# A minibinder against the C-terminal strands of a GntR family regulator

A phenylalanine closed the chain of the target, a GntR family transcriptional regulator, placing a large aromatic ring at the very tip of a β-strand.

Target sequence: MVRKAAKAAEVGRSKAHMVAATIEHEILTGRLPFGQQLESESELVERFAVSRNTVRKGLDLLTNGGLITRKGGIGSFVTFNGRAIDGSLGWNTALERAGGNVHTRLLQIAIVEDKALARELKLDTSAFVAIDRMRLIDKDALCISLERSRLPFNDELAALPLEGLVGGSLNRTLIEHGMVPHHGEQWAEVVALEAPDARLLKRRTGTSFLRSRRLTRDRDDRIIEYVVSLLDPAHFALHLEF

Starting minibinder, 72 residues: MSKVRLHIFYREDGKPKVLTLEGDLDDEDTNTFVFKYHVDPDGERMLTVYNKKGKELLRVPTNASFWFEVIS

Predicted complex (target, then binder):
């Protein structure tokens, strides 16, 4: 303890990281399986002999890392959170046992015409911002998801093909453009991959994948996003949170 | 024929529950689920799960987690 306040602050953050790393190790080794409820904050305070604030910071690290989901008033659970639709963090730890960090590859951001989708969604415009992304693991050797997002076009979105996503995050980009999710629908089914998707995913045609279709609306019932996701069921758990 | 299992994790009265649904990949009636989430007039968030024929399978006022298992 050579430094006064700076040493104390550093030790505090180190304790929160120690709590998070210990629990993460238990998750990764299977001692805490998917769906397992964690010890309560009071139990964790007792177990780790740290302050409640330190436990909360450790749990925040796990939540931000996508290893647990906190359900207010209920507890914390080992799970893959629904932010996986918007990013890789929600399922990274489960996939790291498969040999690598998750990498998101942007395939395109472009303005496209889709009259069939516009008719299906009952939109006045047939123009969309198309954002297509793929997720890969095992040093990019294995493609585990293909996501095709469609945002109804408006002038506020015209610069996206040139500017890209804020921090690489579609969810952050939507929020910064005032497009805040409020409600919606999701369809989930198992499909046999057709040849174009199988080629992109480097899988055999006919391989079983999860197809998720999600329609998200703001509080005024305006469509924010329609996304079709093809997900390898061996590497994904979906979590819906609205 | 490949089998599909959809596992739905949710909470009911504070207790964890798992609902497991099984279907065949080639059977459109059992391989497809519709998840609807909405805010009712009282501001309560609802998650409802239907089969393709519109039969309600689950209704909960909270979030749920889902994962699929393919059985060859």
């Amino acid at each position: 303890m050579v430094r006064k306040a700076a040493k104390a602050a550093e030790v505090g953050r180190s304790k929160a990281h120690m709590v998070a790393a210990t629990i993460e190790h238990e998750i990764l080794t299977g001692r805490l399986p998917f769906g397992q409820q964690l010890e309560s904050e009071s139990e964790l305070v007792e177990r780790f002999a740290v302050s409640r604030n330190t436990v909360r910071k450790g749990l925040d690290l796990l939540t931000n890392g996508g290893l647990i989901t906190r359900k207010g008033g209920i507890g914390s659970f080992v799970t893959f959170n629904g932010r996986a639709i918007d990013g890789s963090l929600g399922w990274n730890t489960a996939l790291e046992r498969a040999g690598g960090n998750v990498h998101t590859r942007l395939l395109q951001i472009a303005i496209v015409e889709d009259k069939a989708l516009a008719r299906e969604l009952k939109l006045d415009t047939s123009a969309f911002v198309a954002i297509d992304r793929m997720r890969l693991i095992d040093k990019d050797a294995l493609c585990i998801s293909l996501e095709r997002s469609r945002l109804p076009f408006n002038d506020e979105l015209a610069a996206l093909p040139l500017e890209g996503l804020v921090g690489g995050s579609l969810n952050r980009t939507l929020i910064e453009h005032g497009m805040v999710p409020h409600h919606g629908e999701q369809w989930a089914e198992v499909v046999a991959l057709e040849a174009p998707d199988a080629r992109l995913l480097k899988r055999r045609t006919g391989t079983s994948f999860l197809r998720s279709r999600r329609l998200t609306r703001d509080r005024d019932d305006r469509i924010i996003e329609y996304v079709v996701s093809l997900l390898d069921p061996a590497h994904f758990a979906l979590h819906l949170e609205f | 024929m490949s089998k599909v299992r959809l596992h739905i994790f949710y909470r009911e009265d504070g207790k964890p529950k798992v609902l497991t649904l099984e279907g065949d990949l080639d059977d459109e009636d059992t391989n497809t689920f519709v998840f609807k989430y909405h805010v009712d007039p009282d501001g309560e968030r609802m998650l409802t799960v239907y089969n393709k024929k519109g039969k309600e399978l689950l209704r909960v006022p909270t979030n749920a987690s889902f994962w699929f298992e393919v059985i060859s």

All structures and outcomes here were model predictions, and experiments might show something different. The starting design, which could not be placed reliably on the target, was the first baseline. Each mutant was built from the baseline, meaning the best design so far, and compared with it.

## The terminal phenylalanine and the strand edges

F9Y and A64G together were predicted to improve binding greatly. In binder strand 6, Gly64 formed a backbone hydrogen bond with the target's terminal Phe242, which Tyr9 in strand 1 only grazed. Glycine's flexibility may have helped the strands pair, although this mutant did not separate the swaps. Both entered the baseline.

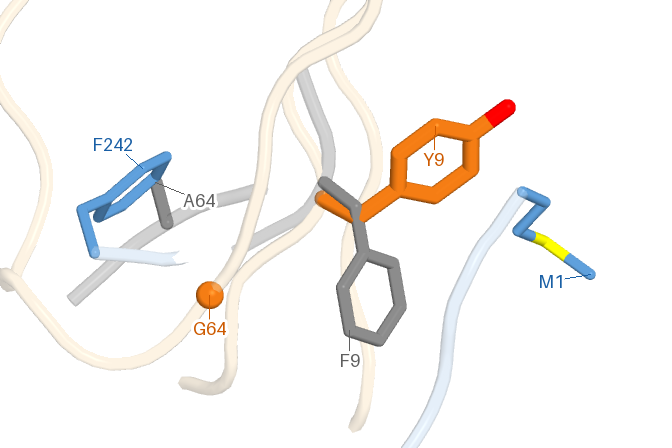
A64G and F9Y near target Met1 and Phe242, with the old binder laid onto the new pose, old side chains in gray, new ones in orange and target residues in blue. Here and below, any dashes link polar atoms that lie close in one sampled model; the discussion ignores those that don't recur across predictions.

I8W with F66L was predicted to be highly damaging. Binder Ile8 had rested against target Phe242, while Phe66 had covered target Leu238, Leu240 and Phe242 and bonded to the Leu240 backbone. The mutant had no dependable placement. Crowding by tryptophan or loss of the aromatic cover could have been responsible.

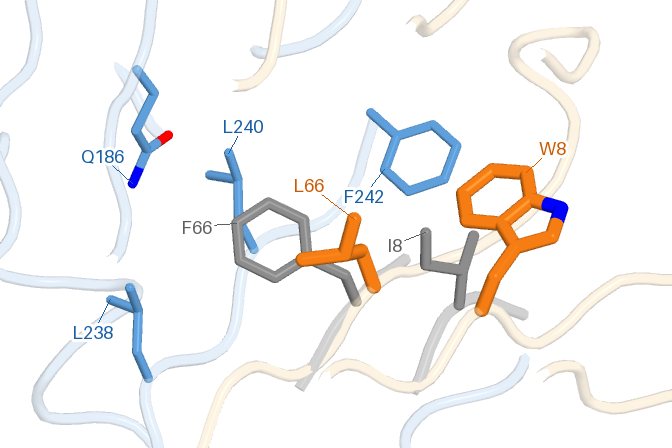
F66L and I8W laid onto the earlier pose, beside target Gln186, Leu238, Leu240 and Phe242.

For F33W with R45W, the predicted effect was strongly negative. Phe33 in binder strand 3 had paired through its backbone with target Ala188, and Arg45 in strand 4 had leaned on target Phe34. No convincing complex remained, perhaps because one or both bulky indoles did not fit.

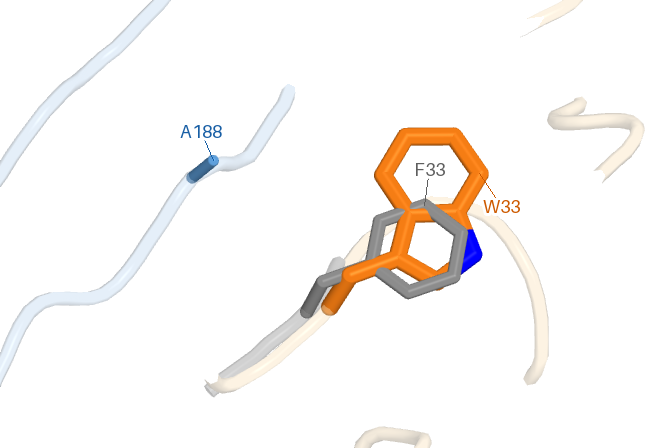
F33W laid onto the earlier pose, beside target Ala188.

S72L, at the binder's C-terminus, was predicted to weaken binding sharply. Ser72 had made no consistent contact with the target, yet the leucine mutant could not be placed with confidence. The contacts did not explain this result.

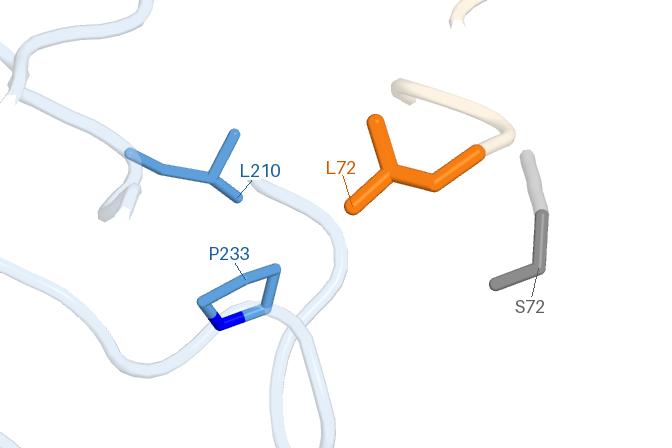
S72L laid onto the earlier pose, with target Leu210 and Pro233.

Y37T plus G64L was predicted to impair binding. Tyr37 in binder strand 3 had brushed target Gly184, Leu240 and Phe242, and Gly64 had bonded to the Phe242 backbone. The binder's position became uncertain. Leucine may have hindered strand pairing, but the lost tyrosine ring could also have mattered.

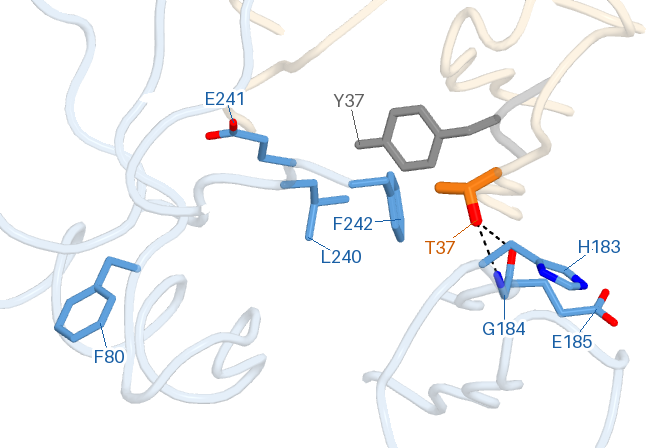
Y37T among target residues including His183, Gly184, Leu240 and Phe242.

## Target Gln186 and the surrounding hydrophobic surface

F66Y was predicted to be tolerated, leaving binding about the same. Binder Tyr66 kept the contacts with target Leu238, Leu240 and Phe242, including the backbone pairing, and added a hydrogen bond to target Gln186. A new polar bond may do little more than repay the cost of removing water from its partners. The baseline kept Phe66.

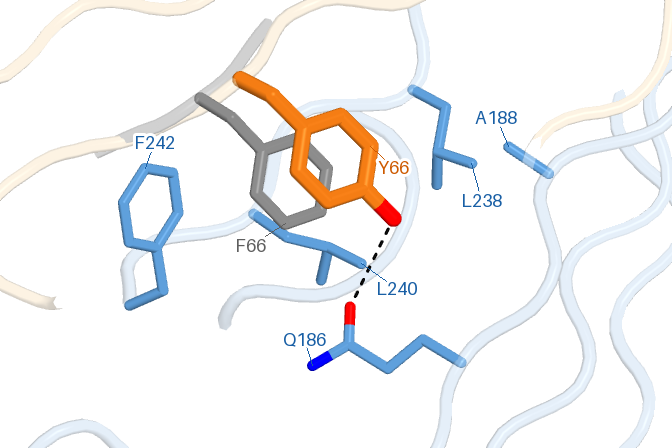
F66Y with target Gln186, Ala188, Leu238, Leu240 and Phe242.

Combining I8L with F35Y was predicted to be severely damaging. Binder Ile8 had touched target Phe242, while Phe35 in strand 3 had lain against target Gln186 and paired with its backbone. Although both swaps were conservative, no reliable arrangement survived. Either altered branching or an added hydroxyl might have upset a close fit.

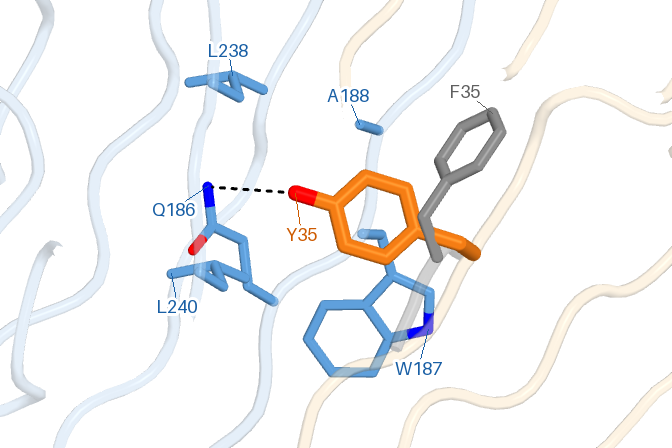
F35Y with target Gln186, Trp187, Ala188, Leu238 and Leu240.

I8V and R45N had a negative predicted effect. The binder's shorter Val8 no longer reached target Phe242, and Asn45 hydrogen-bonded to target His17 in place of arginine's contact with target Phe34. The binder shifted, and its Phe66 left target Leu238. The new polar bond apparently did not make up for the lost packing.

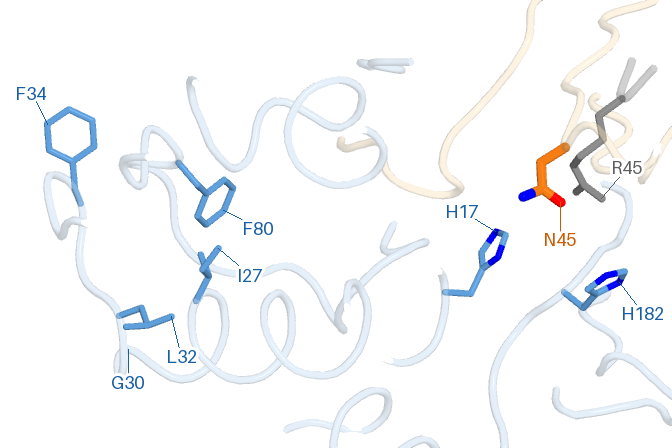
R45N with target residues including His17, Phe34 and His182.

L25I together with F66Y was predicted to strengthen binding. In a binder loop, Ile25 retained leucine's contact with target Val190 and also reached target Ser208. Binder Tyr66 bonded to target Gln186 and stayed paired with and against Leu240, but no longer covered Leu238 or Phe242. Since F66Y alone had been neutral, the gain probably came from the β-branched isoleucine, by itself or in concert with tyrosine. Both swaps were carried forward.

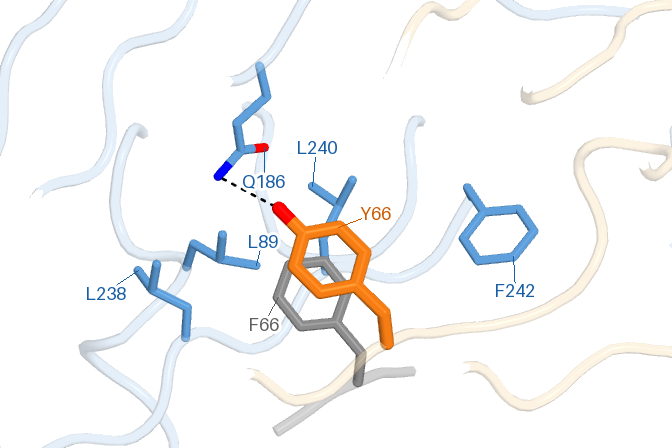
F66Y with target Leu89, Gln186, Leu238, Leu240 and Phe242.

## The target strand from His239 to Phe242

L47S, in binder strand 4, was predicted to be advantageous and joined the baseline. Serine still touched target Phe242, as leucine had, but the binder settled differently. Its Phe35 side chain moved from target Gln186 to Phe242, its Tyr37 met target His183, and its Ser65 gained a hydrogen bond to target His239, while its Ile25 left target Ser208. The smaller side chain may have made room for this rearrangement around the terminal ring.

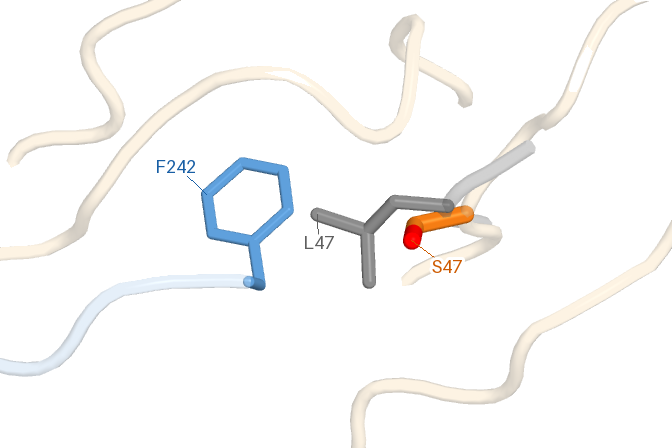
L47S beside target Phe242, with the old binder laid onto the new pose.

S65A with Y66F was predicted to impair binding severely. Binder Ala65 still touched target Glu241 but lost serine's hydrogen bond and packing with target His239. Binder Phe66 held on to target Leu240 and Phe242 without tyrosine's contact with Ala188. The pose changed, separating binder Phe35 from target Phe242. Either missing hydroxyl could have contributed, though the earlier neutrality of F66Y pointed tentatively to the serine's.

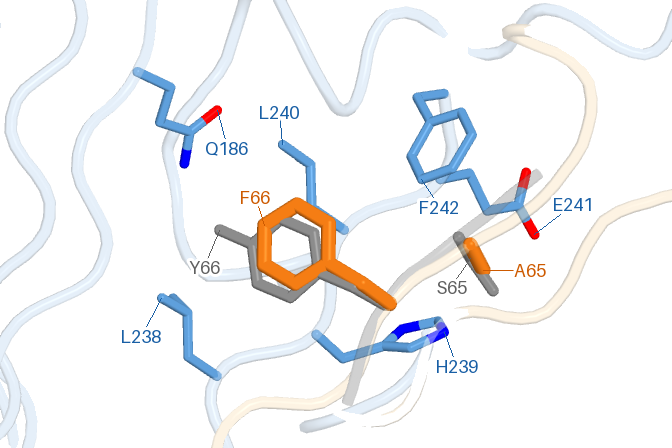
Y66F and S65A near target Gln186 and Leu238 through Phe242, with the old binder laid onto the new pose.

The predicted effect of F33L plus V60F was strongly negative. Binder Leu33 preserved the backbone bond to target Ala188, but Phe60 in strand 5 lost valine's contact with target Phe242. As the binder moved, its Ile8 and Ser47 also left that ring and its Asn31 stopped resting on target Val190, although its Tyr37 reached target Glu185. Excess bulk at position 60 was a plausible cause, but it was not tested alone.

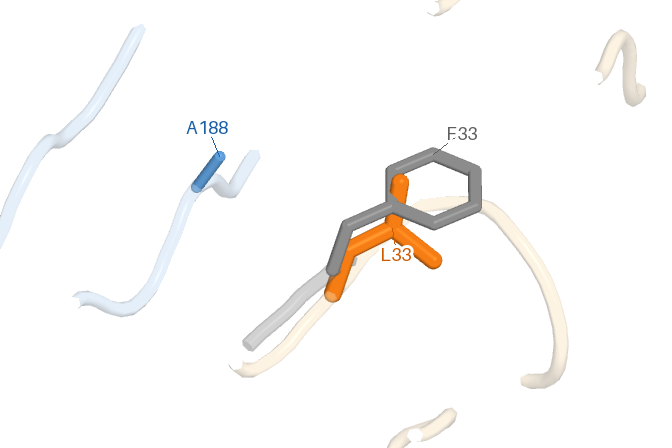
F33L beside target Ala188, with the old binder laid onto the new pose.

Y9F, restoring the starting residue, was predicted to improve binding and was kept. Binder Tyr9 had only skimmed target Phe242, and in a shifted pose Phe9 lightly touched both that residue and target Phe34. Such faint contacts did not explain the gain. The result did suggest that A64G had been the useful swap in the first mutant, although the background had since changed.

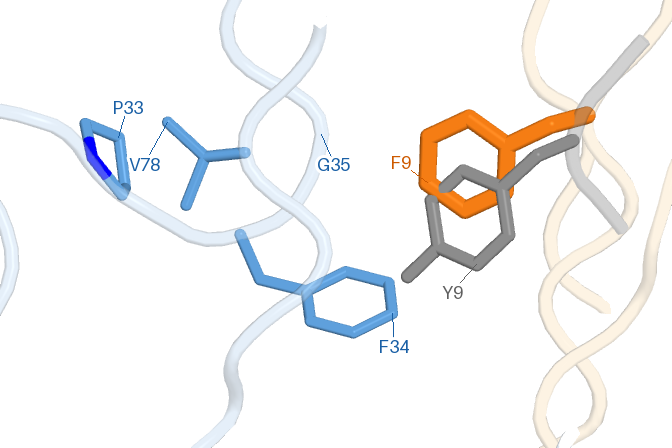
Y9F with target Pro33, Phe34, Gly35 and Val78.

## The target strand from Trp187 to Val190

G23M, in binder strand 2, was predicted to weaken binding greatly. Glycine had made no lasting contact, whereas methionine lay across target Ala188, Glu189 and Val190. The binder moved, bringing its Val4 to target Val190 and its Thr32 against target Trp187 and into a hydrogen bond with Glu189. However, binder Ile8 and Phe35 came away from target Phe242, and binder Asn31 lost its packing with Val190. The added contacts seemed to be worth less than those they displaced.

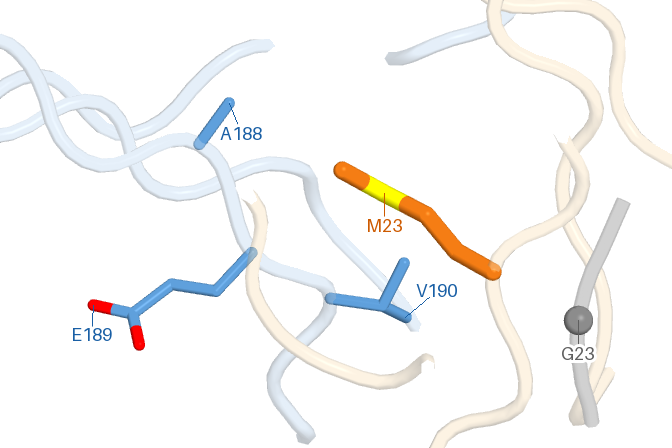
G23M near target Ala188, Glu189 and Val190, with the old binder laid onto the new pose.

V34I, in binder strand 3, was predicted to be damaging. Isoleucine sat against target Trp187 as valine had. Binder Tyr37 gained a backbone bond to target Gly184, but binder Asn31 lost both its backbone bond and its packing with target Val190. The extra carbon may have tilted the pairing, closing one end while opening the other.

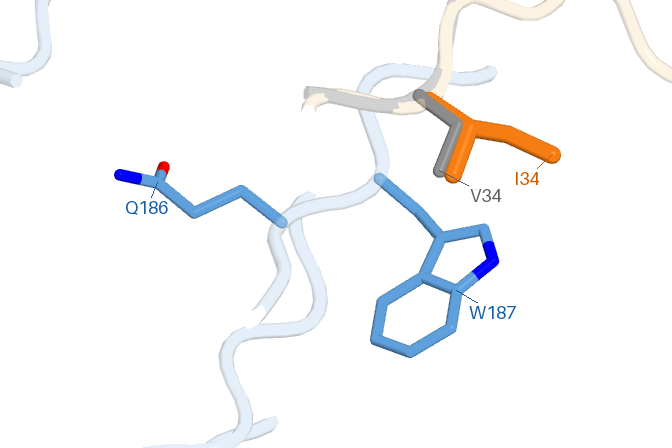
V34I near target Gln186 and Trp187, with the old binder laid onto the new pose.

## The whole interface

The best design carried L25I, L47S, A64G and F66Y. It had a confidently modelled interface and was predicted to bind far better than the start.

Final sequence: MSKVRLHIFYREDGKPKVLTLEGDIDDEDTNTFVFKYHVDPDGERMSTVYNKKGKELLRVPTNGSYWFEVIS

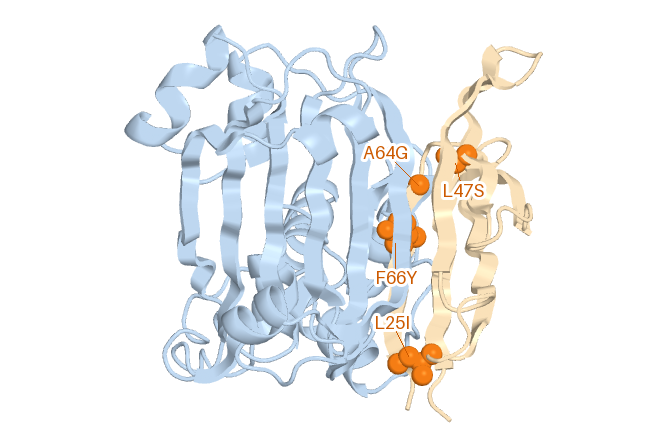
The final complex, with the target in pale blue, the binder in pale orange and side chains that differ from the start as orange spheres.

The predictions favored a binder that paired with two target strands. Binder Asn31, Phe33 and Phe35 made backbone bonds to target Val190, Ala188 and Gln186, while binder Gly64, Tyr66 and Phe68 did so with target Phe242, Leu240 and Leu238. Along the first pairing, the preferred binder residues were valine at 34, against target Trp187, and isoleucine at 25, against target Val190. Along the second, they appeared to be glycine at 64, serine at 65 to bond with target His239, and an aromatic ring at 66. Binder Phe68 covered a broad, largely hydrophobic patch but was never varied.

The favored designs also surrounded target Phe242, in the end with binder Ile8, Phe35, Ser47, Val60 and Thr62. This suggested keeping closely fitting hydrophobic side chains at 8, 35 and 60 and a small one at 47, although only position 47 was tested alone. The predictions argued against extra bulk around that ring, against leucine at the binder's C-terminus, and against new contacts gained at the expense of the hold on target Phe242 or Val190.